The target is a bacterial winged helix-turn-helix transcriptional regulator, a type of DNA-binding protein. The binder is an antibody Fv, with VH and VL each numbered sequentially rather than by an antibody convention.

Target sequence: MNEENNALLEAISKRFKLLSDSNRLLVLSYLKNEEMNVTQIIDATGLKQANVSKILNFLAQEKVVGRRKEGNSVYYHIEDESIFELCSIVCENLQKSTANFAKLVSSENPFLNAS

Starting design: VH: QVQLQESGAELVRPGASVKLSCKASGYVSEYTNFNWVKQRPGQGLEWIGNIKQSSGYINYNQKFKDKATLTVDKSSNTAYIQLSSPTSEDSAVYYCTRPQELETYWGQGTTLTVSA VL: DIQLTQSPALMSASPGEKVTMTCSASSSVYHFYWYQQKPRSSPKPWIYLHPPLQSGVPARFSGSGSGTSYSLTISSMEAEDAATYYCQQDRFYTRTFGGGTKLELK

Predicted starting complex, target first:
Amino acid sequence: MNEENNALLEAISKRFKLLSDSNRLLVLSYLKNEEMNVTQIIDATGLKQANVSKILNFLAQEKVVGRRKEGNSVYYHIEDESIFELCSIVCENLQKSTANFAKLVSSENPFLNAS
Amino acid sequence: QVQLQESGAELVRPGASVKLSCKASGYVSEYTNFNWVKQRPGQGLEWIGNIKQSSGYINYNQKFKDKATLTVDKSSNTAYIQLSSPTSEDSAVYYCTRPQELETYWGQGTTLTVSA
Amino acid sequence: DIQLTQSPALMSASPGEKVTMTCSASSSVYHFYWYQQKPRSSPKPWIYLHPPLQSGVPARFSGSGSGTSYSLTISSMEAEDAATYYCQQDRFYTRTFGGGTKLELK
């Protein structure tokens, strides 16, 4: 058994687990555009401070975001841009599935002529 | 607090490559995106793409991926957009924008005219 | 890409009238903005749904909506409100603008 392959699979699994939380995705969606401090993230997301702090500490520990001090404020920025590539792929496929369903629903329905 | 100064109006021949610039001044964070937006005369706004100043990481609107090339010079806080093989459909005002403090700042726009 | 459809494309209002314009998204969005643009000027950020814009935006303007359906309302039209209004979304790595609603003073 190759222990390096098991460690790699666990690391990959951990990265996907990071993305499996809607509040984390919401925070990341704001940080995509600009660096932000905790107060700005709270204001933008509407999440409670404790939740935002927990999310940011986790994302920083996983090296998805970085920290920069300026005076008494700590600003967070994206360090791993690849997470947006993953989110983009999923989002595109969800959009395709929704559009395909919308086309199917908008086609002529053989049962609509009953009136 | 951030000011965006775009390059001057351009008149180019079809097919001649053109490069527009946008210089940020004031308090400028390197962890922010430059965005480019196209507006044809009497038309709406189209997002072209953005580039992270710190990393050079680029996102394109797929419509523009083969038309536009985004670059950035970190040391001068200047972003560039290069348009390949311009046609009359590329005649437009090109805006650069940057978010900061949850606000979006806009340059004055650069008018590009592609002559016949 | 997420498409934003604004309606109507053109409208007129007399001073004092209530104005409502809409923007529909092809799928749910997280960030949603309204911009105001007057002739020969760059667009101005006007209404943020999260967080709301502060100073410079008259109180007669309000935005509402969630998911795929959004509106901009002017409680009482004033002459200076004649402009083109664009909606914009931002989700992950792409931004999309609506086609615009031109609001004219009647």

The site includes the target's Asn33–Met36 loop, the helices on either side of it, strands carrying Arg68, Glu70 and His77, and a helical stretch from Glu81 to Gln95. All structures and binding outcomes here come from computation, and none has been measured. Each variant is made from the baseline, the best design so far, and compared with it.

## VL H50Y

VL His50, in CDR-L2, only grazes the target's Tyr30. What happens when it becomes tyrosine?

Predicted binding is essentially unchanged, and the baseline stays. The tyrosine finds no steady partner, so this position probably contributes little with either ring.

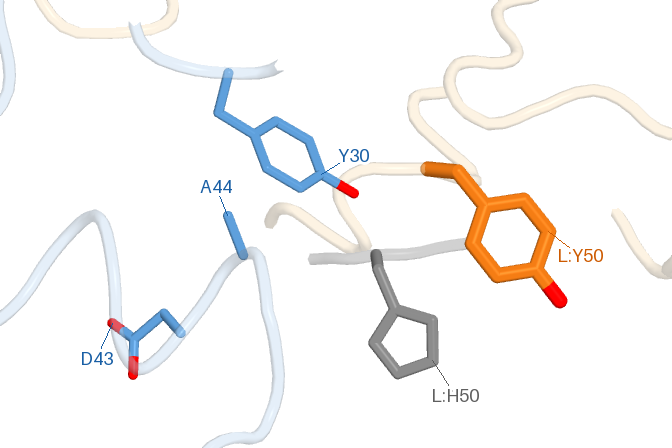
VL H50Y is shown near target Tyr30, Asp43 and Ala44, with the old side chain in gray, the new one in orange and target residues in blue. Dashes in these pictures mark polar contacts in a single prediction; a bond that most other predictions lack is treated as absent in the text.

## VH Y31W/L102G

VH Tyr31, in CDR-H1, rests against target Glu35, Arg68 and His77. VH Leu102, in CDR-H3, lies against Met36 and Gln40 and hydrogen-bonds through its backbone to Glu34. How does the design respond to enlarging the first and removing the second's side chain?

The pair is predicted to impair binding severely and is dropped. Tryptophan keeps Glu35 and His77 but misses Arg68, while glycine retains only the backbone bond. Neighboring contacts with Glu70, Glu35 and Gln40 also disappear. Lost packing is a likely cause, though the two mutations' shares cannot be separated.

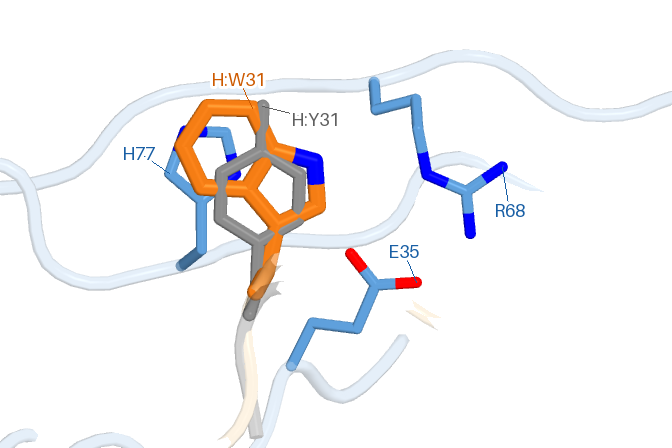
VH Y31W is shown with target Glu35, Arg68 and His77.

## VH Y31S/VL Y93M

VH Tyr31 again starts against Glu35, Arg68 and His77, and VL Tyr93, in CDR-L3, touches target Ser88. What follows from replacing them with serine and methionine?

Affinity is expected to fall sharply, so the baseline stands. The complex cannot be modelled reliably, leaving the new contacts unknown. Removing aromatic rings from separate parts of the interface may cost too much contact surface.

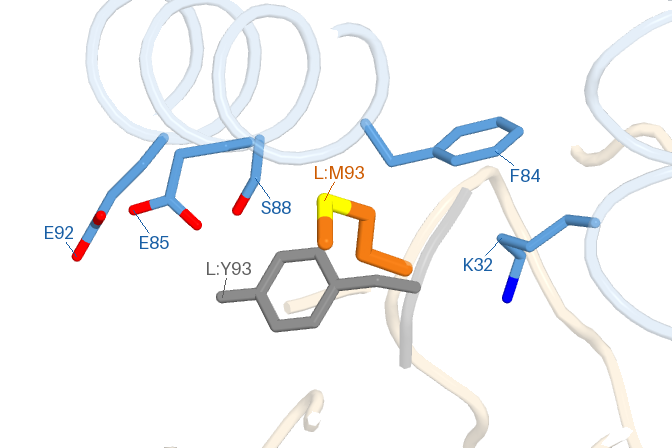
VL Y93M is shown with target Lys32, Phe84, Glu85, Ser88 and Glu92.

## VH Y31R/Y57G

This variant pairs arginine in place of VH Tyr31 with glycine in place of VH Tyr57, a CDR-H2 residue that lies against target Glu81 and Glu85 and hydrogen-bonds to the latter. What is the effect?

It is predicted to impair binding greatly and is discarded. Again no dependable binding arrangement emerges. Arginine could pair with Glu35 but might be repelled by Arg68, and glycine cannot reproduce a tyrosine's contacts. Either mutation could be responsible.

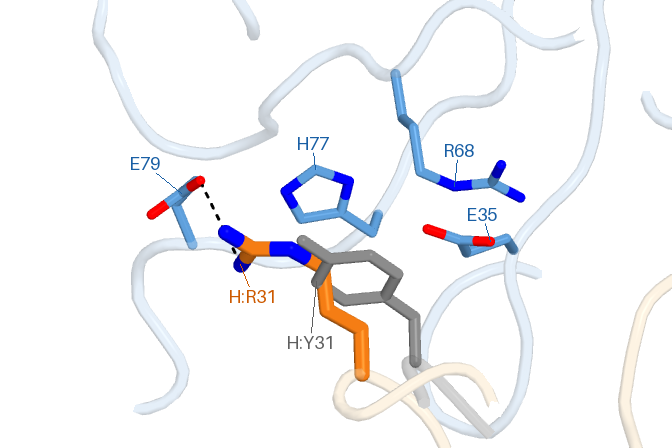
VH Y31R is shown with target Glu35, Arg68, His77 and Glu79.

## VL R95W

VL Arg95, in CDR-L3, hydrogen-bonds to target Asn33. How does tryptophan fare there?

The mutation is expected to reduce affinity and is not kept. Tryptophan makes no lasting target contact, and VL Phe92 loses its packing against Cys87. The bulky ring apparently gives up a polar contact without supplying a replacement.

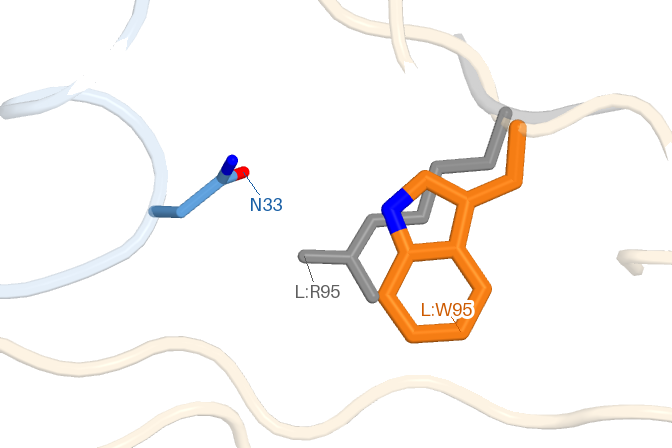
VL R95W is shown with target Asn33.

## VH K52R

VH Lys52, in CDR-H2, forms a salt bridge with target Glu81. Does it matter which basic residue sits here?

Arginine is predicted to improve binding, and K52R enters the baseline. It preserves the salt bridge, packs against Glu81 and adds a hydrogen bond to the backbone of target Lys32. Its broad guanidinium group can serve several partners at once, which probably outweighs the loss of VH Tyr27's packing against Glu70.

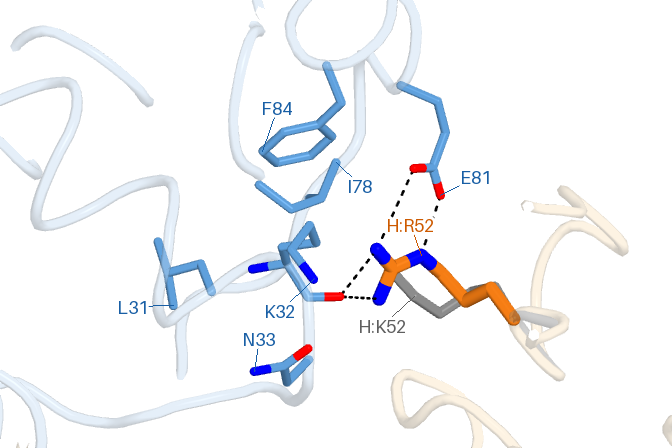
VH K52R is shown with target residues including Lys32, Asn33 and Glu81.

## VL R95F

In the new baseline, VL Arg95 still hydrogen-bonds to target Asn33. What does phenylalanine do in its place?

It is predicted to impair binding, so arginine remains. The ring only brushes Asn33, and VH Arg52 no longer packs against Glu81. As with tryptophan, giving up the existing hydrogen bond is a plausible cost.

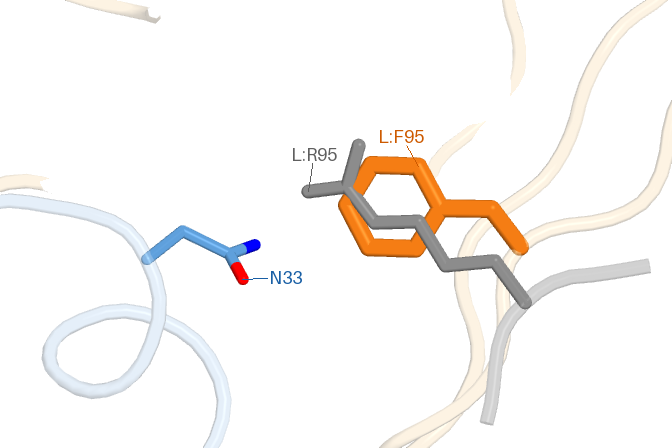
VL R95F is shown with target Asn33.

## VH T32I

VH Thr32, in CDR-H1, lies against target Glu34. Isoleucine is similarly branched, but larger and nonpolar. How does the exchange play out?

A large reduction in affinity is expected, and the variant is set aside. Isoleucine still touches Glu34, but VH Glu101 loses its backbone bond to that residue and VH Tyr31 loses its packing against Glu35. New contacts elsewhere, with Glu70 and Asn33, do not compensate. A hydrophobic group seems to sit poorly against this acidic loop.

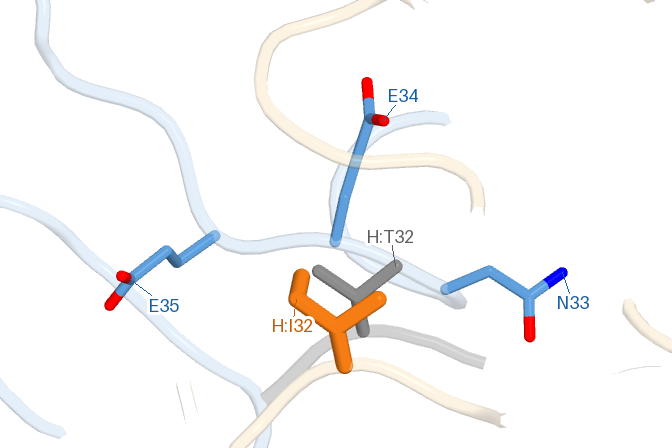
VH T32I is shown with target Asn33, Glu34 and Glu35.

## VL F92Y/Y93F

VL Phe92 touches target Cys87 and hydrogen-bonds through its backbone to Lys32. VL Tyr93 now lies against Phe84, Glu85 and Ser88, with a hydrogen bond to the backbone of Glu85. What if these neighbors trade side chains?

The swap is predicted to impair binding substantially and is not carried forward. Tyr92 moves to Cys91, while Phe93 settles against Ser29, Lys32, Phe84 and Cys87. Both residues lose their hydrogen bonds, suggesting that moving the hydroxyl reseats CDR-L3 less favorably.

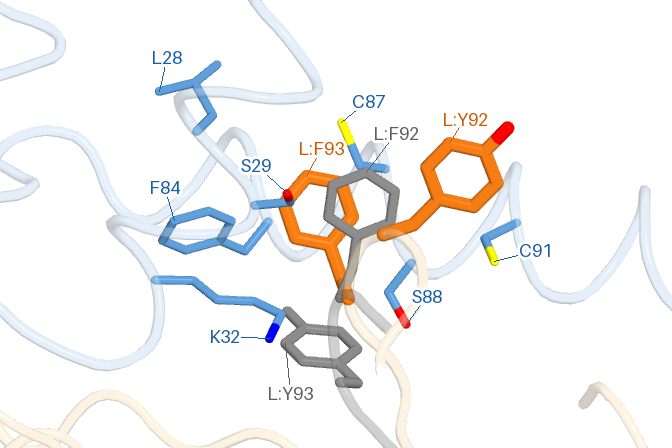
VL F92Y/Y93F is shown with target residues including Ser29, Lys32, Phe84, Cys87 and Cys91.

## VH E101Q

VH Glu101, in CDR-H3, hydrogen-bonds to target Gln40 and, through its backbone, to Glu34. What does neutralizing it do?

Expected affinity stays about the same, as does the baseline. Glutamine keeps the Glu34 bond but not the one to Gln40. VH Tyr27 regains packing against Glu70, while VH Asn33 loses its backbone bond to target Asn33. The charge appears dispensable, although gains and losses may simply cancel.

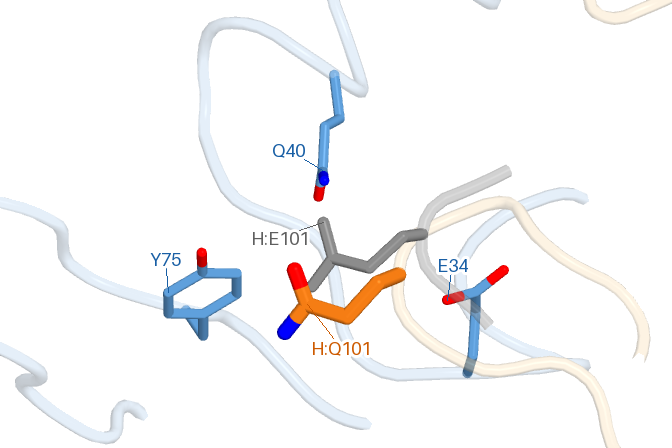
VH E101Q is shown with target Glu34, Gln40 and Tyr75.

## VH Y27F

VH Tyr27, in CDR-H1, hydrogen-bonds to target Glu70. How much does its hydroxyl matter?

Removing it makes little difference to predicted binding, and tyrosine is retained. Phenylalanine scarcely reaches Glu70, but VH Pro99 gains packing against Glu34 and VL Phe92 against Leu25. The lost bond is probably either minor or offset by these contacts.

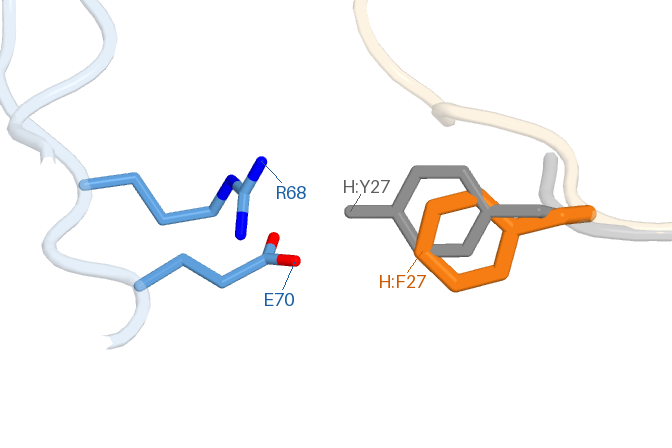
VH Y27F is shown with target Arg68 and Glu70.

## VH T32N

VH Thr32 still rests against target Glu34. What happens with asparagine?

This mutation is expected to enhance affinity and joins K52R in the baseline. Asparagine keeps the Glu34 contact and hydrogen-bonds to the backbone of Glu35. VH Asn33 gains packing and a hydrogen bond with target Asn33, and VH Tyr31 packs against Arg68. Taken with the isoleucine result, this suggests the loop favors a compact polar group that can reach its backbone.

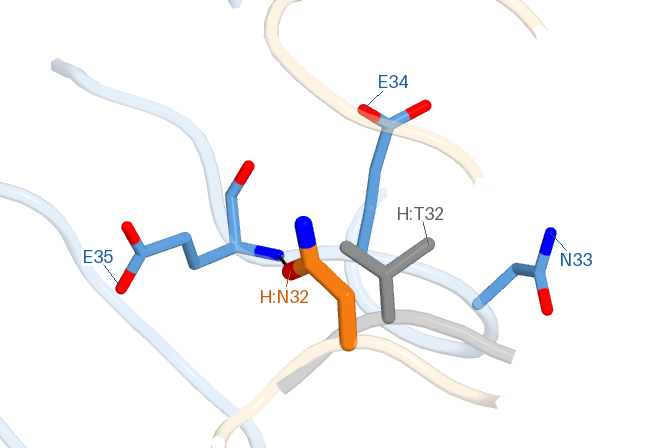
VH T32N is shown with target Asn33, Glu34 and Glu35.

## VL Y30E

VL Tyr30, in CDR-L1, makes only glancing contact with the target's own Tyr30. What does an acidic residue change?

Predicted binding holds roughly level, and the mutation is not adopted. Glutamate is just as loosely engaged with target Tyr30, which likely explains why such different side chains perform alike.

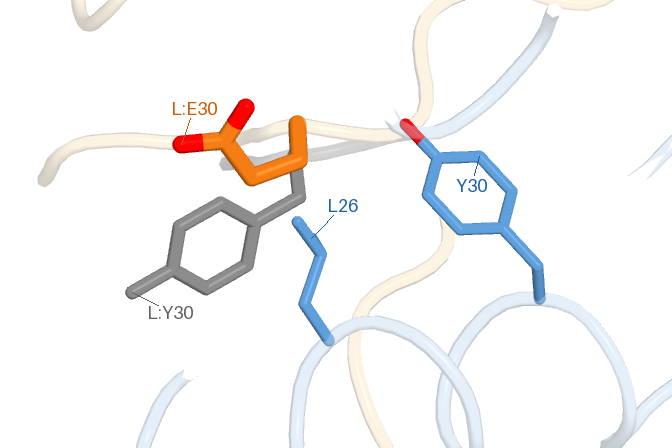
VL Y30E is shown with target Leu26 and Tyr30.

## VL R95F with VH Asn32

With T32N in place, VL Arg95 only skims target Asn33. How does phenylalanine compare in this setting?

This time no appreciable change in affinity is expected, and the baseline stays. The ring packs against Asn33. Arginine no longer has a hydrogen bond to lose, which may explain the contrast with the earlier R95F variant. A mutation's cost can depend on the rest of the design.

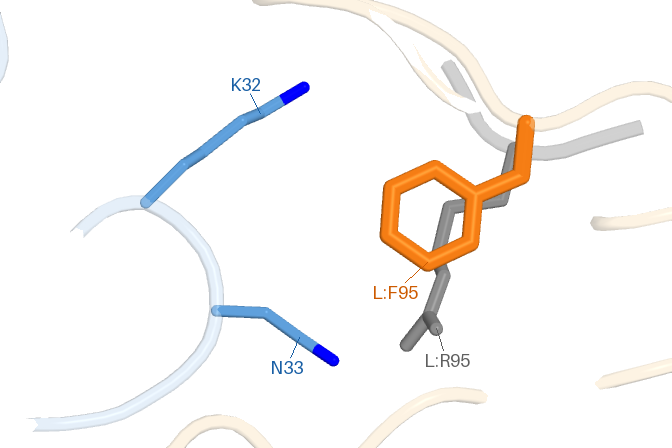
VL R95F is shown with target Lys32 and Asn33.

## VL Y30E/R91F

VL Tyr30 remains at the fringe of target Tyr30, and VL Arg91, in CDR-L3, hydrogen-bonds through its backbone to Lys32. What do glutamate and phenylalanine do together?

They are predicted to improve binding, and both enter the baseline. Phe91 packs against target Ser29, while Glu30 only brushes Leu26 and Tyr30. VL Leu53 gains contact with Asp43, although the backbone bonds from VL positions 91 and 92 to Lys32 and VL Tyr93's contact with Ser88 are lost.

Since Y30E alone was neutral on the same baseline, R91F probably drives the gain, perhaps by fitting a ring against the helix and removing positive charge near Lys32. It may still depend on Y30E.

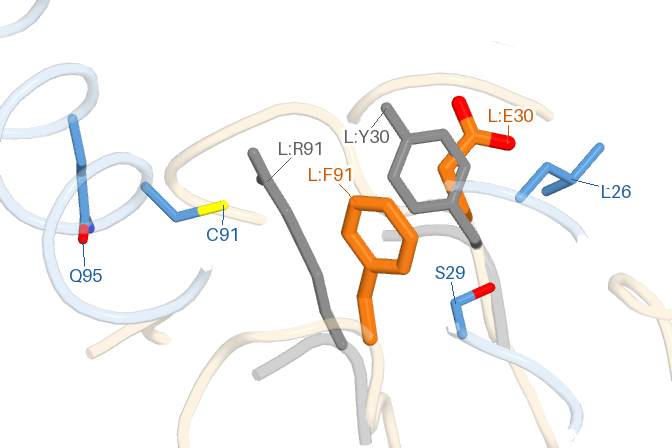
VL Y30E/R91F is shown with target Leu26, Ser29, Cys91 and Gln95.

## What the predictions favor

The best design carries VH T32N/K52R and VL Y30E/R91F. It is predicted to bind far better than the starting design, with a confidently modelled interface.

Final design: VH: QVQLQESGAELVRPGASVKLSCKASGYVSEYNNFNWVKQRPGQGLEWIGNIRQSSGYINYNQKFKDKATLTVDKSSNTAYIQLSSPTSEDSAVYYCTRPQELETYWGQGTTLTVSA VL: DIQLTQSPALMSASPGEKVTMTCSASSSVEHFYWYQQKPRSSPKPWIYLHPPLQSGVPARFSGSGSGTSYSLTISSMEAEDAATYYCQQDFFYTRTFGGGTKLELK

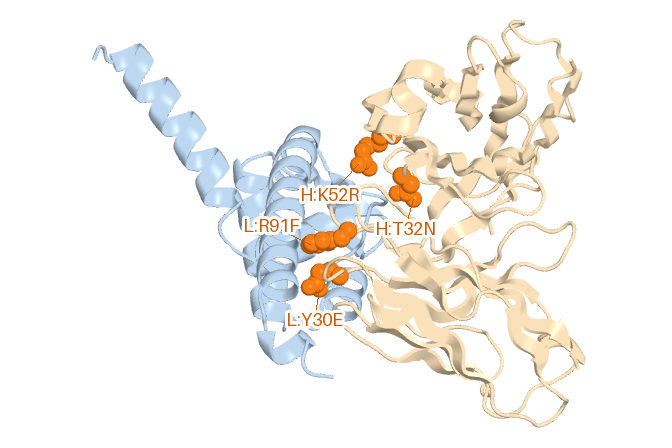
The whole final complex is shown with the target in pale blue, the binder in pale orange and side chains that differ from the start as orange spheres.

The predictions favor polar recognition of the target from Lys32 to Glu35. Asparagine at VH 32 bonds to the Glu35 backbone, VH Asn33 engages target Asn33, and the backbone of VH 101 and 102 holds Glu34. Arginine at VH 52 links the Lys32 backbone to Glu81.

Around this center, aromatic and hydrophobic packing is favored: VL Phe91 against Ser29, VL Phe92 against Leu25, Phe84, Cys87 and Cys91, and VH Leu102 against Met36. VH Tyr31, VH Tyr57 and VL Tyr93 are worth retaining, although they, like VH Leu102 and VL Phe92, were changed only in pairs. VH 27, the VH 101 side chain, VL 30 and VL 50 tolerate the substitutions tried.

The predictions argue against a hydrophobic residue like isoleucine at VH 32, swapping the rings at VL 92 and 93, stripping away several packing side chains at once, and putting an aromatic at VL 95 while its arginine still bonds to target Asn33.